Designing a minibinder against a nuclear transport factor 2 family protein

The surface that the binder came to cover was mostly a face of beta strands, with a neighbouring helix contributing at one edge. It belonged to a nuclear transport factor 2 family protein from an unclassified Brenneria, and the sequence used may be one domain of that protein.

Target sequence: MGYSAKRHVLAALRQIITSPVHNPALMTELFDADYEQWVNGNYLCYEDFLHHMALLKQVTRSMTLTIVAVASQGDEVLTHHLVDVEKQDGARSTIQVLAHFTLRNQRIYRCSELTHLVSGDHQDADLGSRVSV

The binder was a 70-residue minibinder, which started as: MRRRMMSEEEREEFKRVLRRAYRFFREHGIMTAREAKALLIYLLVQVGMSEEEAEEMIREIAEEVEAERR

Computed backbone of the complex, before any changes:
């Protein structure tokens, strides 16, 4: 039976995206301390990522995750997923994500994402990497 | 870093992920077929597939999806 990097990533995505509040303690359990992220080529260090998640929870009323497909080998995981966002003003957007995760020490160490707005407000095209208003 | 042969099950999982992504990129005009193939080959190599295997898988995907579009 192989390592469950796939399960870890899916659980992390579910907990982080669908939780109604930002939970930095939980993120510390799920992510490597030296976590690095790229979203559409834009680099975020772990502090940027935490800030991004906090902002995202402030501007959204809810988010739901749909896993379209997932694959893994060893500590490498690819996901194709959708995030449905309802903003505080009731507007809705759907964002498609193709993500590559690398795990280290059973925590997410790196993530590279491509994101595309499927429907909704053009302003939401960068929701996946926004670190400031 | 250890690379092991990708099992047939793992190969099919990656193929499903990348076929859906390729179709999405093409249907929405996000990138050309050349650009999409290059990106997806890169991702497969990052997950441990040889470049030769990645090129073959993406060629298969592109042929399937482009045939659907005709």
């Amino acid at each position: 039976m192989g390592y469950s990097a796939k399960r870890h990533v899916l659980a992390a995505l579910r907990q982080i995206i669908t939780s109604p509040v930002h939970n930095p303690a939980l993120m510390t359990e799920l992510f490597d301390a030296d976590y690095e992220q790229w979203v559409n080529g834009n680099y975020l260090c772990y502090e940027d990522f935490l800030h991004h998640m906090a902002l995202l929870k402030q501007v959204t009323r809810s988010m739901t995750l749909t896993i379209v497909a997932v694959a893994s080998q060893g500590d490498e995981v690819l996901t194709h997923h959708l995030v449905d966002v309802e903003k505080q003003d009731g507007a809705r957007s759907t964002i498609q994500v193709l993500a590559h995760f690398t795990l280290r020490n059973q925590r997410i160490y790196r993530c590279s994402e491509l994101t595309h707005l499927v429907s909704g407000d053009h302003q939401d095209a960068d929701l996946g990497s926004r670190v400031s208003v | 870093m250890r690379r092991r042969m990708m099992s047939e099950e793992e190969r099919e999982e990656f193929k499903r992920v990348l076929r859906r992504a390729y179709r999405f990129f093409r249907e929405h005009g996000i990138m050309t077929a050349r650009e999409a193939k290059a990106l997806l080959i890169y991702l497969l190599v990052q997950v441990g597939m040889s470049e030769e295997e990645a090129e073959e898988m993406i060629r298969e995907i592109a042929e399937e999806v482009e045939a659907e579009r005709r």

Every structure and every effect on binding described here was predicted by computation, and none was measured. In each round, a script edited the running best and the variant was compared with it. Edits always refer to the binder. The starting design, which served as the first running best, could not be placed on the target with confidence.

Round 1 made the edit Ile30Leu, and the variant ranked about the same as the start. Leu30, in a binder loop, rested against the target's His116, but the start offered no reliable contacts for comparison. Exchanging these similarly sized hydrophobic side chains brought no evident advantage, and Ile30 stayed.

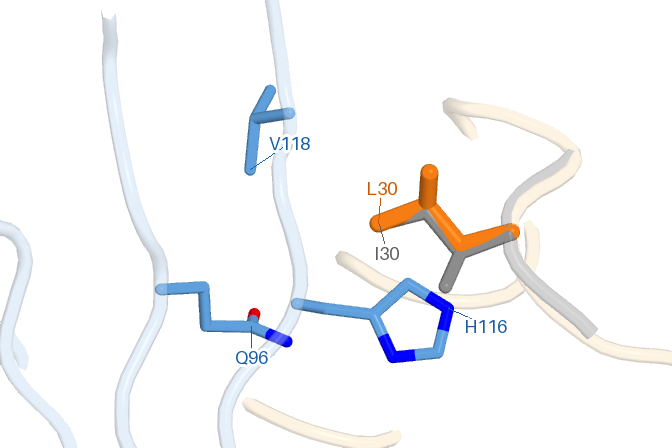
Ile30Leu near the target's Gln96, His116 and Val118, with the old binder laid onto the new pose; in the close-ups, the old side chain is gray, the new one orange and target residues blue. The close-ups each come from a single predicted structure, whose polar contacts are dashed; some don't hold up in repeat predictions, and the text doesn't count them.

In round 2, Arg20Thr was predicted to boost binding greatly. The binder now had a credible pose, in which Thr20, in its first helix, lay against the target's Val68 and hydrogen-bonded to the target's His80. Threonine carries both a methyl and a hydroxyl on a short side chain, which plausibly suited this mixed patch better than a long, charged arginine. This variant became the running best.

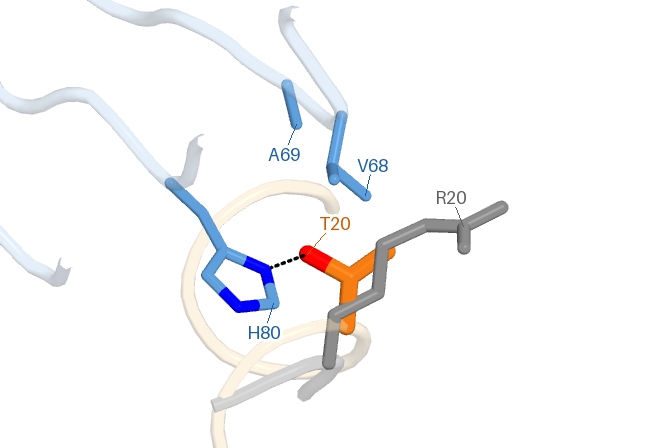
Arg20Thr with the target's Val68, Ala69 and His80.

Leu39Lys, in round 3, ranked better. This position in the binder's second helix only grazed the target's Leu114, whether it held leucine or lysine. The new contacts appeared a turn away, where the binder's Leu43 settled against the target's Leu78 and His100. The benefit may therefore have been indirect, through a shift in how the helix sat. Lys39 was carried forward.

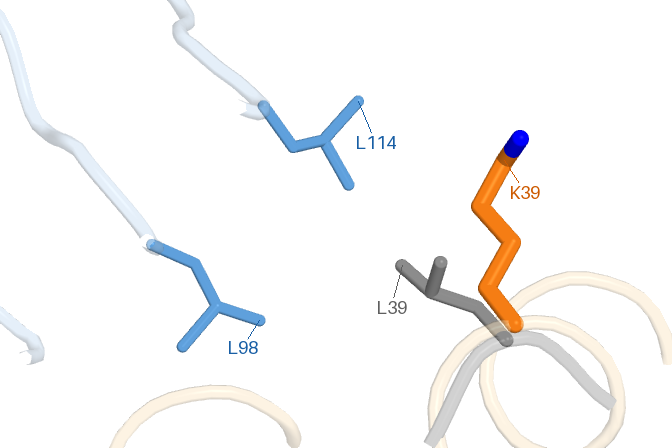
Leu39Lys with the target's Leu98 and Leu114.

Round 4 tried Val17Asn, which ranked far worse. Val17, in the first helix, had nestled among the target's Ala69, Val70, Ala71 and Leu78, and with asparagine the binder could no longer be placed reliably. Burying an amide costs its hydrogen bonds to water, and this snug, nonpolar site probably offered little in return. Val17 was retained.

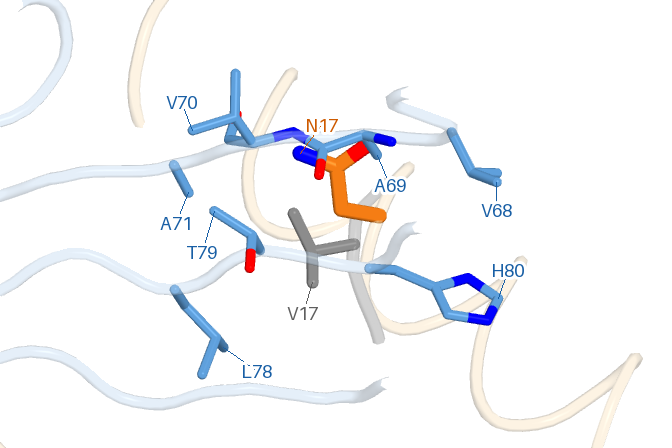
Val17Asn laid onto the earlier design's pose, with the target's Val68 to Ala71 and Leu78 to His80.

The edit in round 5, Phe24Val, was predicted to diminish binding sharply. From the first helix, the phenylalanine had spanned the target's His80, Leu82, Gln96 and Val118. Valine kept His80 and Gln96 but missed the hydrophobic pair, suggesting that the ring's reach mattered. Elsewhere, the binder's Ala21 gained a backbone hydrogen bond to the target's His80, while its Phe14 left the target's Gln73. The edit was dropped.

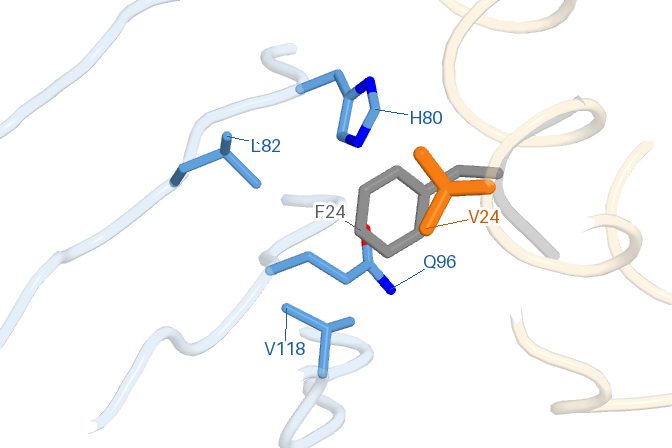
Phe24Val with the target's His80, Leu82, Gln96 and Val118.

Round 6 combined Glu13Asp and Leu18Tyr, both in the first helix, and ranked far worse. Glu13 had formed a salt bridge with the target's Lys6 and leaned on its Ala71. Aspartate, one carbon shorter, lost the bridge and only skimmed Ala71. Tyr18 pressed on the target's Leu78 more fully than leucine had, but the binder's Thr20 came off the target's Val68, and its Leu43 off Leu78 and His100. Either edit could have been responsible, and neither was kept.

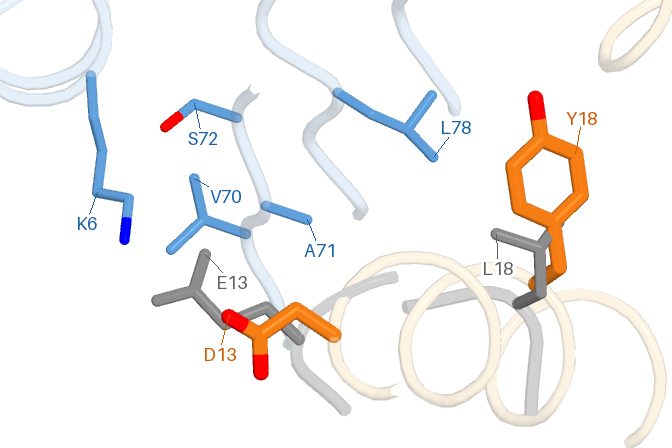
Glu13Asp and Leu18Tyr with the target's Lys6, Val70, Ala71, Ser72 and Leu78.

With Phe25Val in round 7, predicted binding fell steeply. Phe25, also in the first helix, had covered the target's Leu98 and Leu114, whereas valine merely brushed its Gln96. The smaller side chain probably left that hydrophobic patch poorly covered. The binder's Leu43 also lost the target's His100, and new contacts from the binder's Leu18 and Ala21 did not compensate. Phe25 stayed.

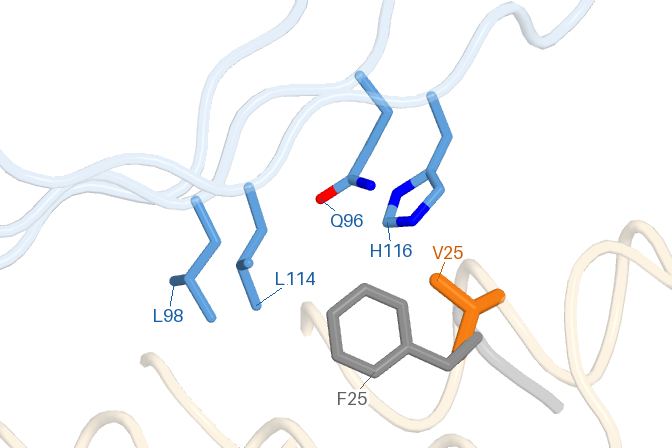
Phe25Val with the target's Gln96, Leu98, Leu114 and His116.

Round 8 brought Leu40Ala, and the design ranked far worse. Leu40, in the second helix, had made only glancing contact with the target's Leu98. Alanine made no lasting contact, and the binder's Leu43 lost the target's His100. These changes seemed small for so large an effect, so the longer side chain may also have helped support the binder's helices. The running best was unchanged.

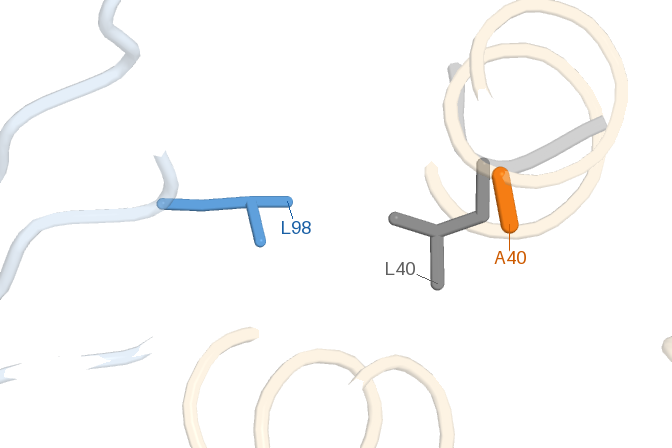
Leu40Ala with the target's Leu98.

Round 9 paired Arg4Phe with Leu40Glu, leaving predicted binding essentially unchanged. In the binder's opening loop, Phe4 lay against the target's Gln73, which arginine had only brushed. Glu40 grazed the target's Leu98 much as leucine had, and the binder's Lys39 drew closer to the target's Leu114. Length may have mattered more than hydrophobicity at position 40, although one edit could have masked the other. Neither was adopted.

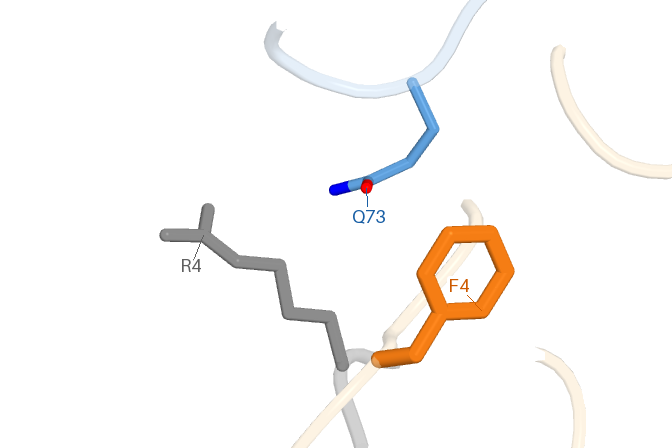
Arg4Phe with the target's Gln73.

Arg11Tyr and Leu43Val came together in round 10 and were predicted to boost binding. Position 11, in the first helix, had no persistent target contact before or after. In the second helix, Val43 kept leucine's contacts with the target's Leu78 and Leu98 but gave up His100. The binder's Phe25 gained the target's Gln96 and His116, and its Lys39 settled on Leu114, while its Phe14 left Gln73. A smaller residue at 43 may have let the helices reseat, but the gain could not be assigned to either edit alone. Both entered the running best.

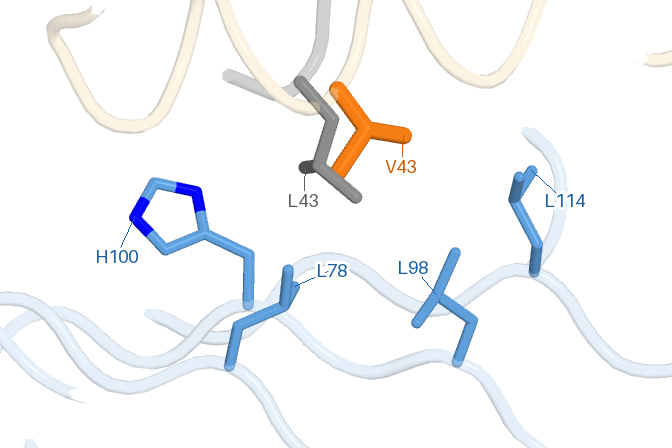
Leu43Val with the target's Leu78, Leu98, His100 and Leu114.

Round 11 introduced Val47Arg, which ranked far worse. Val47, further along the second helix, had rested on the target's His100, and with arginine the model found no dependable placement. The target's acidic Glu76 was nearby, but the long, charged side chain was probably too much for a space that had suited valine. The edit was discarded.

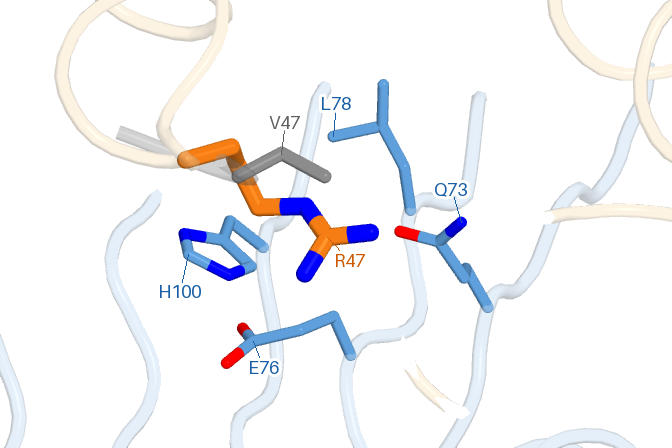
Val47Arg laid onto the earlier design's pose, with the target's Gln73, Glu76, Leu78 and His100.

In round 12, Val17Phe was predicted to diminish binding severely. Valine's fit among the target's Ala69, Val70, Ala71 and Leu78 again gave way to an uncertain pose. Phenylalanine is hydrophobic, so the likely problem was its bulk. Taken with the asparagine variant, this suggested that the site needed a side chain both small and nonpolar, and Val17 remained.

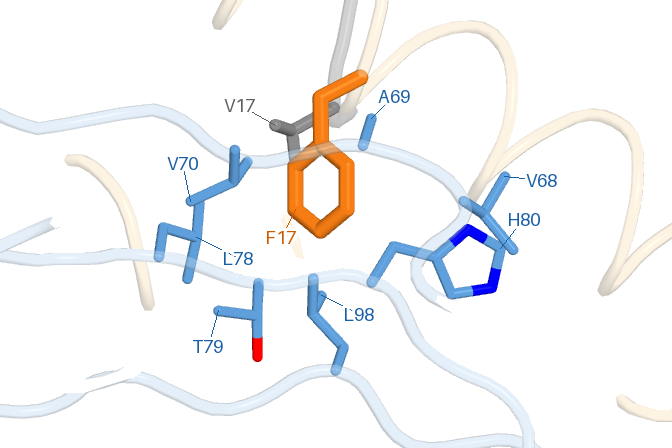
Val17Phe laid onto the earlier design's pose, with the target's Val68 to Val70, Leu78 to His80 and Leu98.

Val47Ala, the edit of round 13, ranked far worse. Alanine still met the target's His100, as valine had, and the binder's Phe14 regained the target's Gln73, so the contacts did not explain the drop. One possibility was that a lone methyl filled the space too loosely. Val47 was kept.

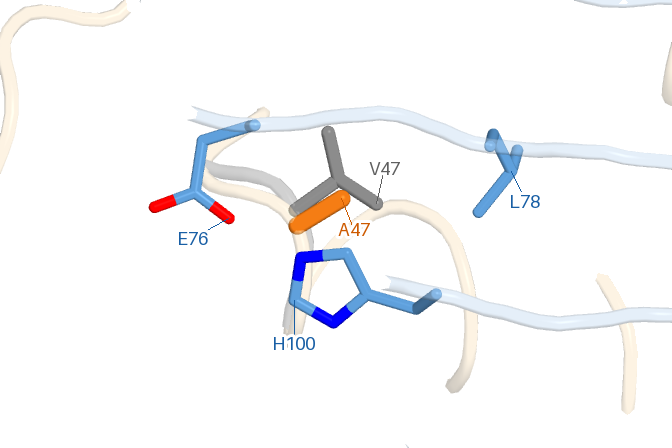
Val47Ala with the target's Glu76, Leu78 and His100.

Round 14 tested Glu13Met, and predicted binding was greatly diminished. Methionine preserved the contact with the target's Ala71 but, lacking a charge, could not form the salt bridge to its Lys6. The binder's Val43 picked up the target's Leu114 without making up the difference. Because this edit came alone, it pointed to the salt bridge more clearly than round 6 had. Glu13 stayed in place.

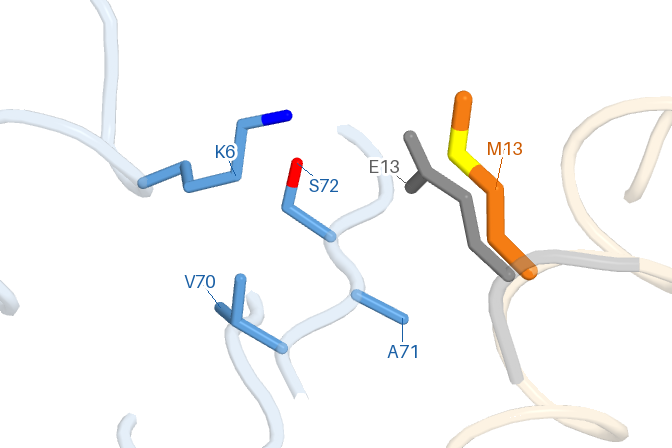
Glu13Met with the target's Lys6, Val70, Ala71 and Ser72.

Ala21Ser and His28Ile, both in the first helix, ranked far worse in round 15. Ala21 had been tucked against the target's His80 and Leu98, and His28 had lain on its Val118. The variant had no trustworthy pose. A hydroxyl in a tight spot or the loss of the histidine ring could each have contributed, but the round could not separate them. Both edits were set aside.

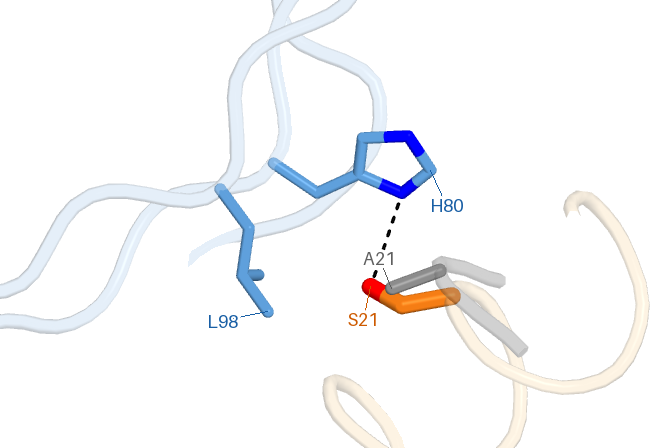
Ala21Ser with the target's His80 and Leu98.

Round 16 made Arg4Val, with no appreciable change in rank. Arginine in the running best now lay against the target's Gln73, and valine did the same. Along with the earlier phenylalanine variant, this suggested that the loop position was indifferent to side-chain character. Arg4 was left as it was.

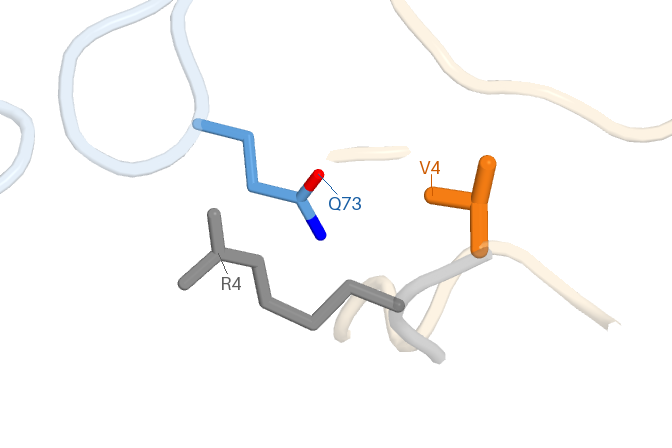
Arg4Val with the target's Gln73.

In round 17, Ile30Met was predicted to diminish binding. Methionine kept isoleucine's contact with the target's His116 and extended to its Val118, and the binder's Met31 also reached His116. However, the binder's Phe25 lost the target's Gln96. The longer, more flexible side chain may have disturbed its neighbours, although the contacts alone gave no clear reason for the decline. Ile30 was retained.

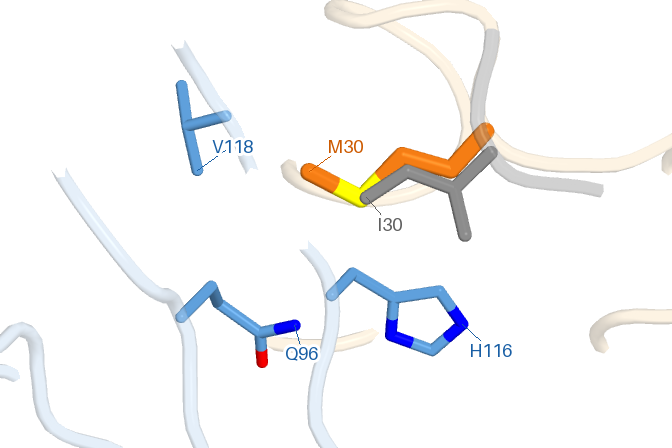
Ile30Met with the target's Gln96, His116 and Val118.

Round 18 joined Phe24Gln with Leu40Tyr, and the pair ranked far worse. Like valine before it, Gln24 kept the target's His80 and Gln96 but lost Leu82 and Val118. Tyr40 made fuller contact with the target's Leu98 than leucine had. Among other shifts, the binder's Met5 and Glu10 lost their hydrogen bonds to the target's Gln73, and its His28 moved from Val118 to His116. Losing the ring at 24 was a plausible cause, given round 5, but tyrosine may have contributed. Neither edit went forward.

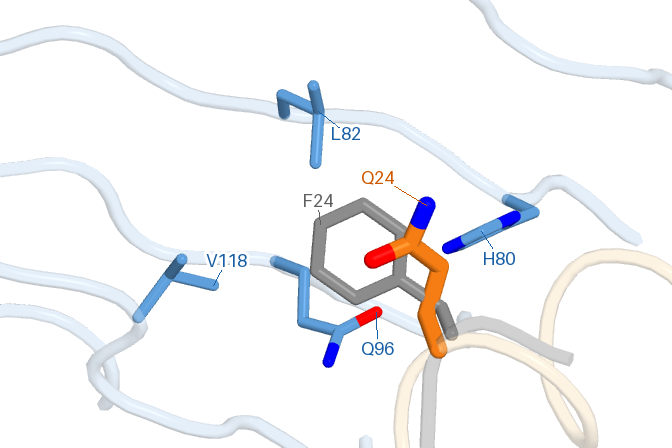
Phe24Gln with the target's His80, Leu82, Gln96 and Val118.

Val47Ile, in round 19, ranked worse. Isoleucine held on to the target's His100 and added its Leu78, but the binder's Val43 lost the target's Leu98, and its Phe25 lost His116. The extra carbon may have nudged the helices out of position. With alanine and arginine both faring worse still, valine appeared closest to the size this site could accept, and it stayed.

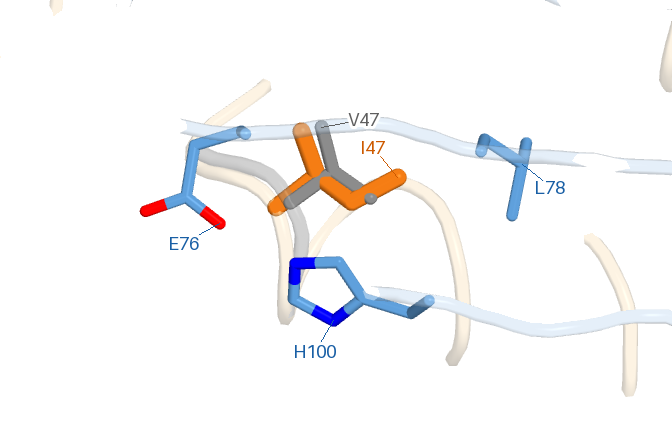
Val47Ile with the target's Glu76, Leu78 and His100.

The best design overall was the one from round 10, carrying Arg20Thr, Leu39Lys, Arg11Tyr and Leu43Val. It ranked far better than the start, and its interface was predicted with confidence.

Final sequence: MRRRMMSEEEYEEFKRVLRTAYRFFREHGIMTAREAKAKLIYVLVQVGMSEEEAEEMIREIAEEVEAERR

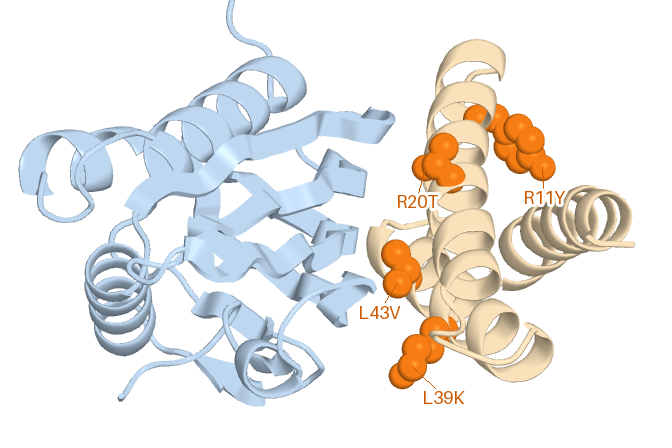
The whole final complex, with the target pale blue, the binder pale orange and the side chains that differ from the start as orange spheres.

For this target, the predictions favored a first helix with side chains closely matched to the strand surface. They favored a small, nonpolar valine at binder position 17, among the target's Ala69, Val70, Ala71 and Leu78, and a threonine at 20 to meet Val68 and hydrogen-bond to His80. Large aromatic rings were preferred at 24, reaching the target's Leu82 and Val118, and at 25, beside its Gln96 and His116. At the edge, position 13 called for an acid long enough to pair with the target's Lys6. The binder's Ala21 and His28 were safest left alone, though they were only changed together.

In the second helix, the predictions favored lysine at 39, valine at 47 against the target's His100, and something longer than alanine at 40. Valine at 43 was supported only in company with Tyr11. In the loops, position 4 was permissive, and isoleucine or leucine appeared preferable to methionine at 30. The changes to avoid were polarity or bulk at 17, removing the rings at 24 and 25, giving up the salt bridge from 13, and making 47 either larger or smaller, even when the edit added a contact.